Engineer: The target is the ADF-H domain of Drosophila melanogaster twinfilin: EQLAKVFGKAKNGKFRVIKVSIENEQLSCGATAETKKDWERDYDKLIGPLLEKDVPCYILYRLDAKIPLGYSWLLISWTPDTASIRQKMVYASTKATLKTEFGSAYITEELHATTLDECTLEGYR

The starting binder is a nanobody: QLQLVESGGGLVQAGGSMRLSCAASRNAGDYIFGWHRQAPGKQRELVAKIYGDFIFYADSVKGRFTISRDNTKNTVYLQMNSLKVEDTAVYYCAASPLGSLDEYWGQGTQVTVSS

Structure prediction before any mutation:
């Protein structure tokens, strides 16, 4: 499956960030970007540009902290208030599936965001 | 106000190549530029984005499409190779300032890939 291959490449260091969307009731890879610098310097340059006004998504972002499986990851659930109620419910109910497909042990931090400010490095902290 | 004008679209056979251009009305050096597309009956989807050294691609176009920017001409390009019928869509250029979700959009250019 295309998403599983993307997740495998990401865990092997290929990607710093993965944008995941729901299309036809299935998880789909929306976009990826590679590592440029450390996780703090990449954060504001990679996350905000992937968000869309009124459209929810998930962001998987690799932190540089090591865990036994490799590196730890942040999961951001972007659910803007202006998204439709149906989209909000679909993304809320699908998060557990995403975590299982990516591997819950890799996800050490979670953030639920409804505003761009919450998705900045300062907002994360 | 920033204005964006796309050009370069048209009809091309599958397996062919085409380059789209997006001319910006002024220097927008710290803006994020991107290409989106919308096929008939489908929602608009991201194709590629560029911001400084950072480049993002949709998985469906990786390895086939290349986004680039010429700051001296205030122009962003999308080089599309190995085109498929599924790439048929109206392609839109978009730009936004870093830290903002407000976007400026072009009017779009039609790309039609025939078999």
């Amino acid at each position: 499956e295309q998403l599983a291959k993307v997740f495998g490449k990401a865990k092997n260091g290929k990607f710093r960030v993965i944008k995941v969307s729901i299309e036809n009731e299935q998880l789909s890879c929306g976009a990826t970007a590679e590592t440029k610098k450390d996780w703090e310097r990449d954060y504001d340059k990679l996350i905000g540009p992937l968000l869309e006004k009124d459209v929810p998504c998930y962001i998987l972002y690799r932190l540089d902290a090591k865990i036994p499986l490799g590196y730890s990851w942040l999961l951001i659930s972007w659910t803007p208030d202006t998204a439709s109620i149906r989209q909000k419910m679909v993304y809320a109910s699908t998060k557990a599936t995403l975590k299982t497909e990516f591997g819950s042990a890799y996800i050490t931090e979670e953030l639920h965001a409804t505003t761009l400010d919450e998705c900045t490095l300062e907002g994360y902290r | 106000q920033l204005q964006l004008v796309e050009s370069g679209g048209g009809l091309v056979q599958a397996g062919g190549s085409m380059r789209l251009s997006c001319a910006a009305s002024r220097n927008a050096g710290d803006y994020i530029f991107g290409w989106h597309r919308q096929a008939p009956g489908k929602q608009r989807e991201l194709v590629a984005k560029i911001y400084g050294d950072f480049i993002f691609y949709a998985d469906s176009v990786k390895g086939r499409f290349t986004i680039s920017r010429d700051n001296t001409k205030n122009t962003v390009y999308l080089q599309m190779n190995s085109l498929k019928v599924e790439d048929t869509a109206v392609y839109y250029c978009a730009a936004s300032p870093l830290g903002s979700l407000d976007e400026y959009w072009g009017q779009g250019t039609q790309v039609t890939v025939s078999s």

Which site are we discussing?

Analyst: A target surface with a helical stretch containing D44, K45, L46, P49 and L50, a strand from C29 to A33, and nearby L51, K53, W78, L116 and T120. Numbering is sequential along each chain, with no antibody scheme. All structures and binding effects here are computed, not measured.

Engineer: Each candidate is compared with the best design so far, the reference. What does D53W+G99L do to the starting binder?

Analyst: It is expected to hurt. CDR2 trades an acid for a large aromatic, and CDR3 trades flexible glycine for leucine. Neither this candidate nor the starting design has a reliable placement on the target, so contacts can't explain the difference.

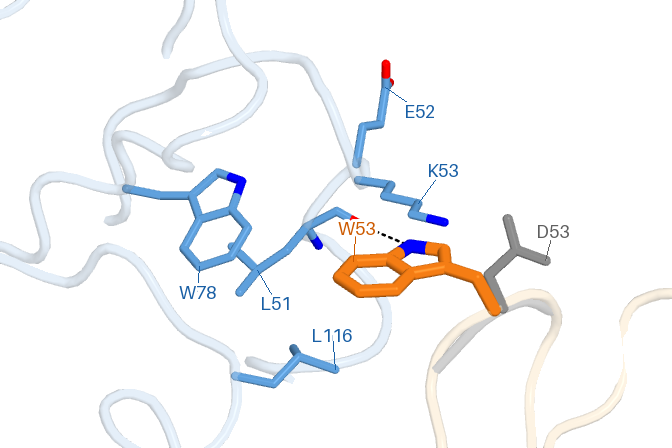
D53W near target L51, K53 and W78, with the old binder overlaid on the new pose, the old side chain gray, the new one orange and target residues blue. Here and below, any dashes link polar atoms that lie close in one sampled model; the text goes by what most predictions agree on, which may be fewer bonds.

Engineer: And D53Y+L101W?

Analyst: That scores below the reference. Adding aromatic surface to both CDR2 and CDR3 leaves the pose uncertain.

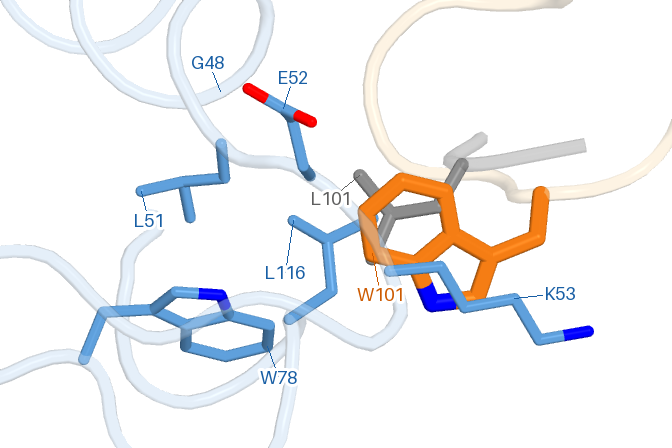
L101W beside target L51, K53, W78 and L116.

Engineer: What about D53Y alone?

Analyst: It is a poorer predicted binder. Here the loss belongs to one mutation, acid to aromatic in CDR2, but there is no dependable pose to say why.

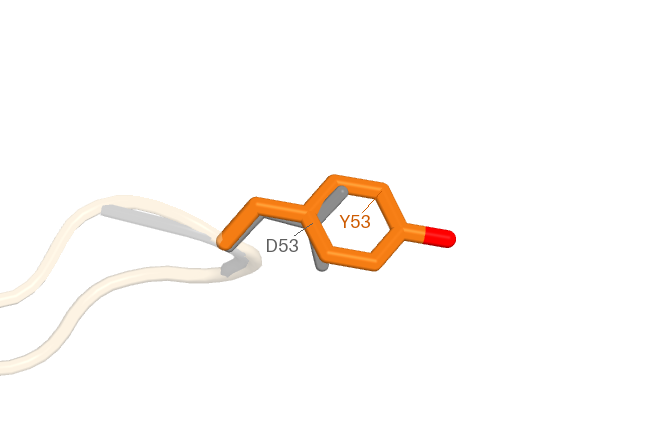
D53Y, with the old binder overlaid on the new pose and no target residue close enough to draw.

Engineer: How does K49F+Y57K fare?

Analyst: The modelled interaction gets weaker. CDR2 loses a positive charge at one position and gains one at another, and the binder's placement stays unresolved.

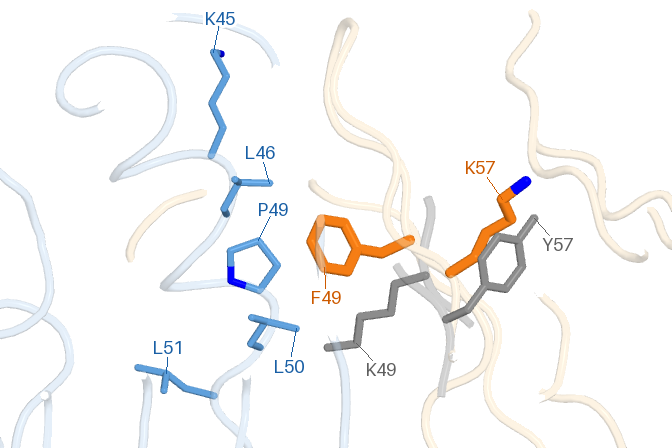
K49F+Y57K near target K45, L46, P49 and L50.

Engineer: Y51D+F54N?

Analyst: It scores below the reference. Two CDR2 rings give way to short polar side chains, with no trustworthy contacts before or after.

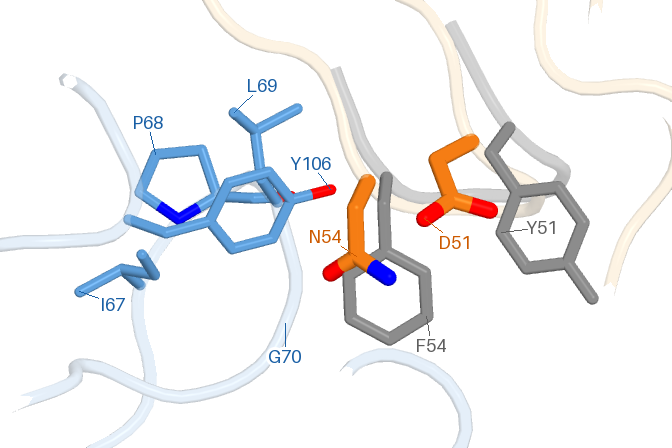
Y51D+F54N near target I67, L69 and Y106, with the old binder overlaid on the new pose.

Engineer: What happens with I32W+L101D?

Analyst: That is expected to be a weaker binder. It adds bulk to CDR1 and replaces a hydrophobic CDR3 residue with an acid, again without a settled pose.

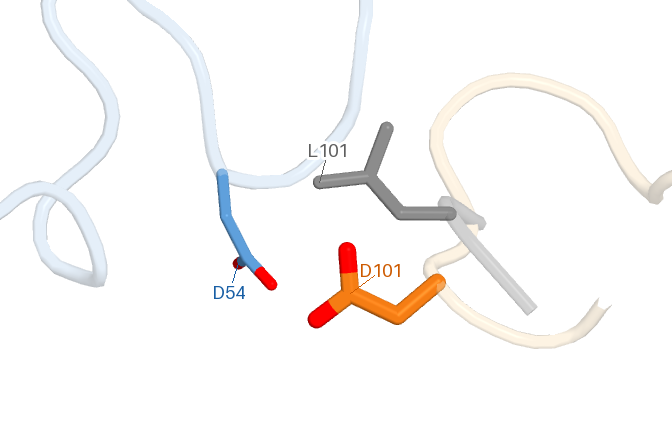
L101D near target D54, with the old binder overlaid on the new pose.

Engineer: And F54D+F56I?

Analyst: The pair is expected to hurt. One CDR2 phenylalanine becomes acidic and the other aliphatic, but the complex is too uncertain to interpret.

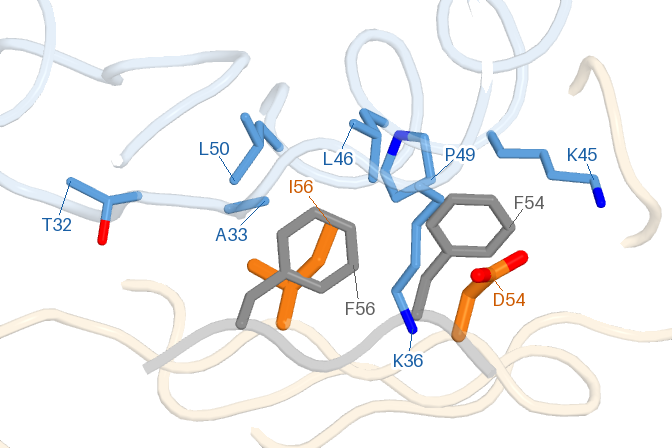
F54D+F56I beside target K36, K45, L46, P49 and L50.

Engineer: I32V+F54G?

Analyst: It is a poorer predicted binder. Trimming side chains in CDR1 and CDR2 yields no clear placement, and the starting design remains the reference.

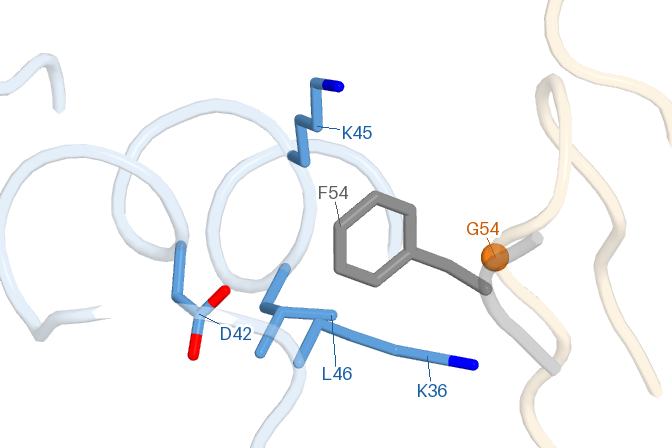
F54G near target K36, D42, K45 and L46.

Engineer: What about F54S+G99Y?

Analyst: It scores far above the starting design and becomes the reference. A defined pose now appears. In CDR3, Y99 lies against target D44, G48, L51, L116, C119 and T120, hydrogen bonding to D44 and the C119 backbone. In CDR2, S54 only grazes target K36, K45 and L46. The ring plausibly anchors the loop where glycine offers no side chain, though neither mutation is tested alone.

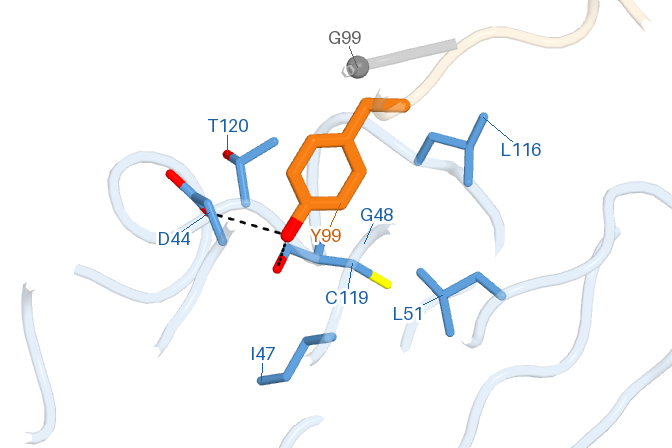
G99Y among target D44, G48, L51, L116, C119 and T120.

Engineer: Building on that, what does E103W do?

Analyst: The modelled interaction gets much weaker. E103 in CDR3 rests against target K53, whereas tryptophan finds no lasting partner. Binder D102 gains a salt bridge to that lysine, but binder F56 leaves target P49. An acid probably suits this positively charged neighbour better than a bulky ring does.

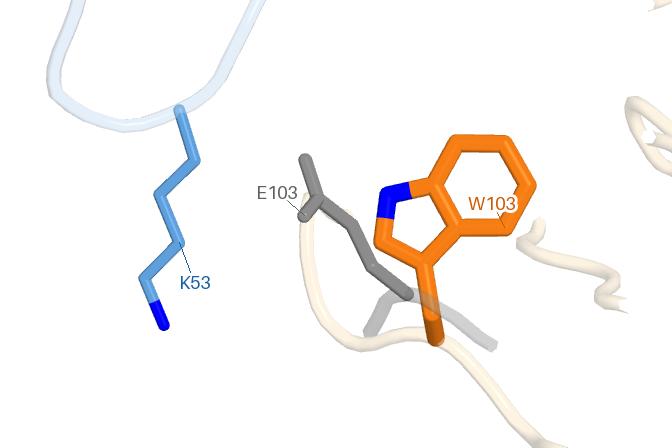
E103W beside target K53.

Engineer: And I32A+F56I?

Analyst: That is a far poorer predicted binder. I56 keeps phenylalanine's partners, target L46, P49 and L50. In CDR1, however, A32 loses isoleucine's contact with target P49. Binder Y51 also leaves that proline, and binder E103 leaves target K53. Uncovering the proline's nonpolar ring may be the cost, but the mutations aren't separated.

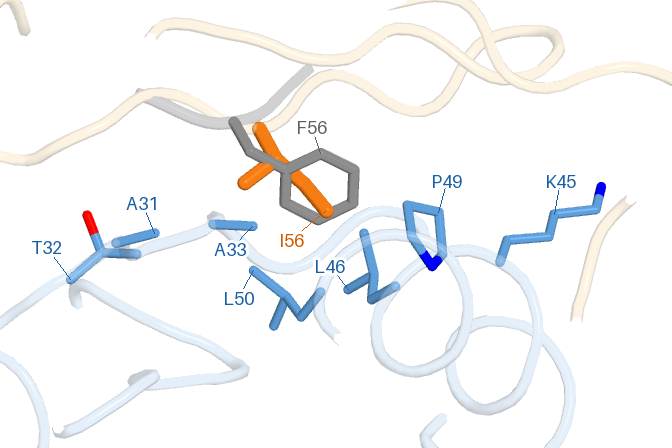
F56I against target L46, P49 and L50.

Engineer: How about S54W?

Analyst: It scores below the reference. Where serine hardly reaches the target, tryptophan meets A33, P49 and L50 and hydrogen bonds to the T32 backbone. But the pose shifts, and binder F56 loses target P49 and L50. The new ring seems to compete with its neighbour for a patch that is already covered.

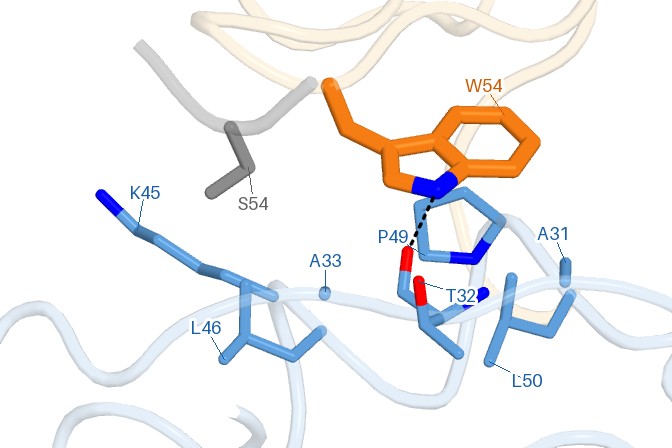
S54W near target T32, A33, P49 and L50.

Engineer: F56I+L98Q?

Analyst: This is expected to be a much stronger binder, and both mutations carry forward. I56 still covers target L46, P49 and L50. In CDR3, Q98 exchanges leucine's packing against target G48 and P49 for a hydrogen bond to the D44 backbone. The framework joins in: D59 pairs backbones with target G30, and K62 forms a salt bridge with target E1. Binder S54 settles against target K45, although binder Y51 loses target P49, and Y99 loses target G48 and its C119 hydrogen bond. Since F56I also appears in losing candidates, glutamine is the tempting explanation, but it isn't isolated.

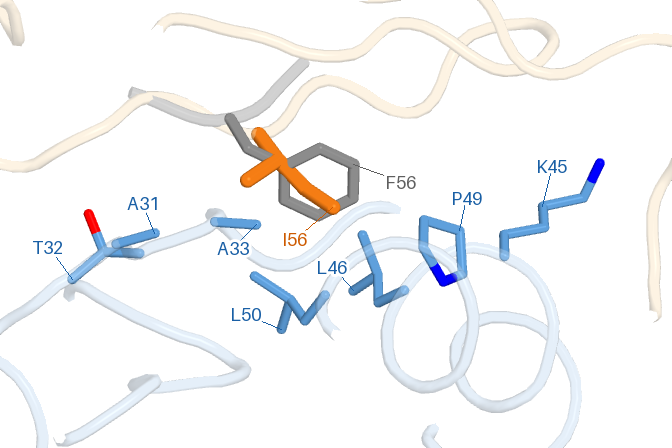
F56I with target A31, T32, A33, L46, P49 and L50.

Engineer: What does Q98Y+Y99N give?

Analyst: A much poorer predicted binder. Y98 leans on target D44 and K45 but lacks glutamine's backbone hydrogen bond. N99 gives up tyrosine's hold on target D44 and T120 and merely brushes L116. Binder I32 and I56 both leave target P49. Despite new framework contacts, moving the ring one position along apparently can't replace the original arrangement.

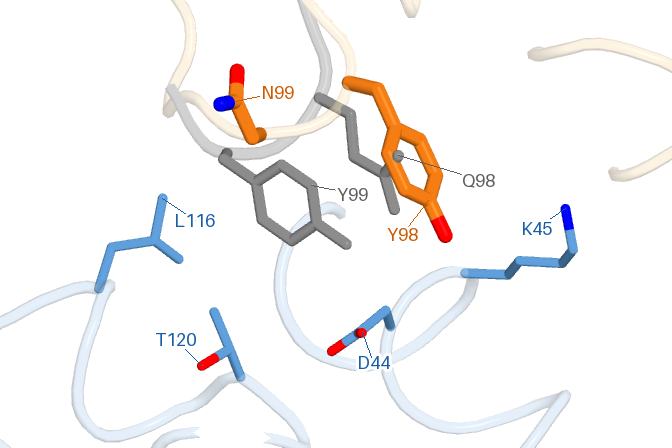
Q98Y+Y99N near target D44, K45, L116 and T120.

Engineer: And K49L?

Analyst: It is expected to hurt badly. Binder K49, in CDR2, lies against target P49 and hydrogen bonds to its backbone. With leucine, the whole pose becomes unreliable. Lysine likely matters for its reach and its donor group, both of which leucine lacks.

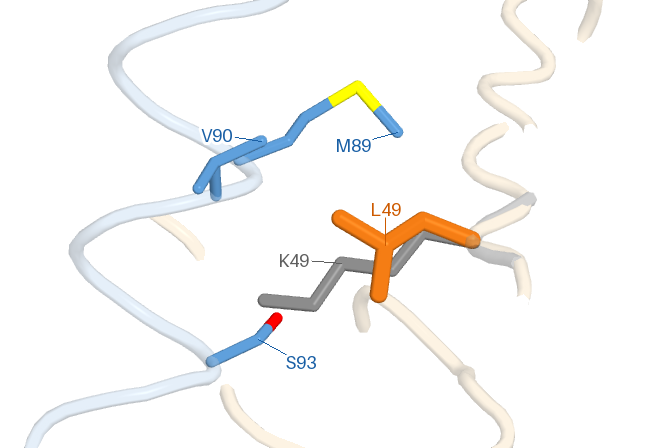
K49L near target M89, V90 and S93, with the old binder overlaid on the new pose.

Engineer: I56Y+Y57I?

Analyst: It scores far below the reference. Beforehand, I56 covers target L46, P49 and L50, while Y57 pairs backbones with target T32. Afterwards there is no credible placement. Tyrosine might crowd the hydrophobic patch, or isoleucine might disturb the backbone pairing, but the contacts can't decide.

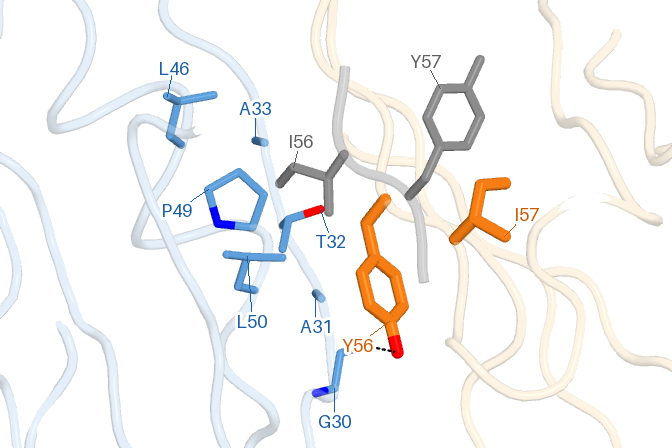
I56Y+Y57I beside target T32, L46, P49 and L50.

Engineer: What about S54T+I55T?

Analyst: The modelled interaction gets far weaker. T54 keeps serine's contact with target K45 and adds L46, while position 55 skims target A33 either way. Elsewhere, binder I56 loses target P49, K62 loses its salt bridge and Q98 its backbone hydrogen bond. Small CDR2 changes may be enough to nudge the wider interface out of alignment.

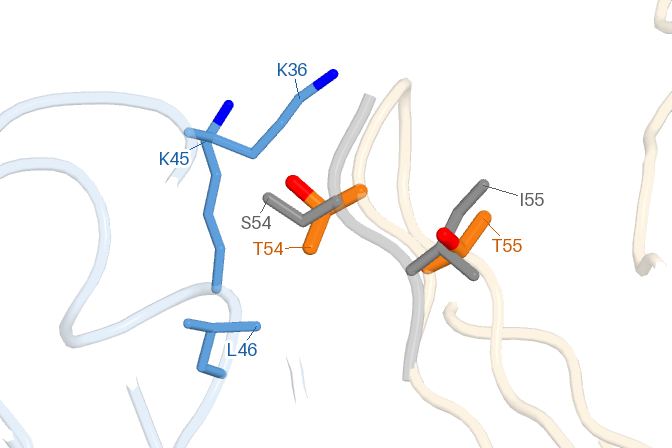
S54T+I55T near target K36, K45 and L46.

Engineer: And Y99F?

Analyst: It scores slightly above the reference and replaces it. Phenylalanine stays against target D44 and T120, while the hydrogen bond to D44 goes with the hydroxyl. That suggests the ring does the useful work, and the bond may not repay the cost of taking the hydroxyl out of water.

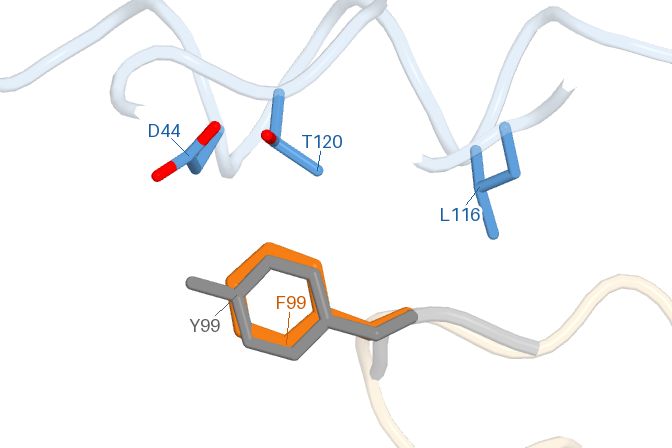
Y99F beside target D44, L116 and T120.

Engineer: How does A58F+L101W fare?

Analyst: It is expected to be a much weaker binder. In CDR2, F58 presses on target A31, which alanine only skims. In CDR3, W101 keeps leucine's partners, target L51, K53, W78 and L116, and adds E52. Yet binder Y57 loses its backbone bond to target T32, D59 its bond to target E1, and S54 its contact with target K45. The extra bulk may pry the binder away from the strand, though either mutation could be responsible.

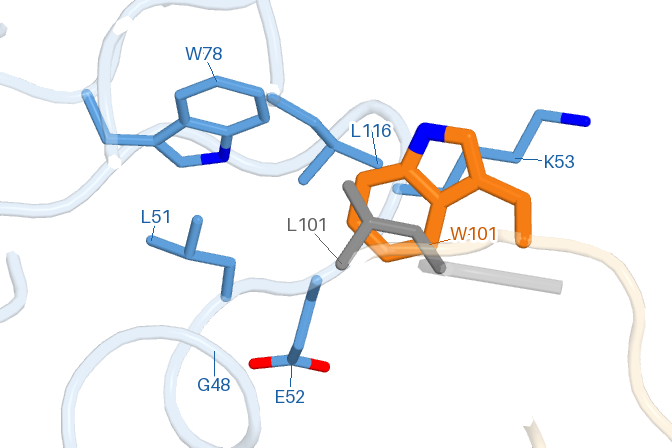
L101W among target L51, E52, K53, W78 and L116.

Engineer: Which design comes out best overall?

Analyst: The one carrying F54S+F56I+L98Q+G99F, which scores far above the start and has a confidently predicted interface: QLQLVESGGGLVQAGGSMRLSCAASRNAGDYIFGWHRQAPGKQRELVAKIYGDSIIYADSVKGRFTISRDNTKNTVYLQMNSLKVEDTAVYYCAASPQFSLDEYWGQGTQVTVSS

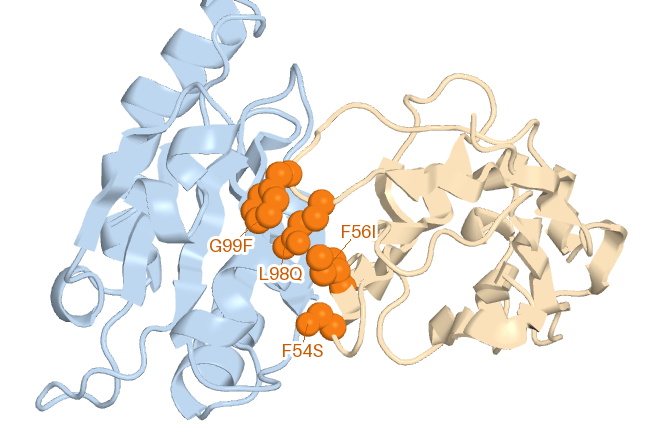
The whole final complex, with the target pale blue, the binder pale orange and side chains that differ from the start as orange spheres.

Engineer: So what does this target want from a binder?

Analyst: The predictions favor close cover of target P49 and its neighbours: aliphatic side chains at binder positions 32 and 56, plus a lysine at 49 to reach the proline's backbone. In CDR3 they favor a hydrogen bonding glutamine at 98 and an aromatic ring at 99, with no hydroxyl needed. The best design also keeps L101 against target L51, W78 and L116, and acids near target K53. Binder Y57 and D59 pair backbones with the target strand, while K62 meets target E1.

They disfavor tryptophan at binder 54 or 103 and leucine at 49. Paired mutations also argue, less directly, against shrinking 32, moving the ring from 99 to 98, threonines at 54 and 55, or enlarging 58 and 101. On this surface, added contact tends not to pay when it displaces the packing around the proline or the backbone hydrogen bonds.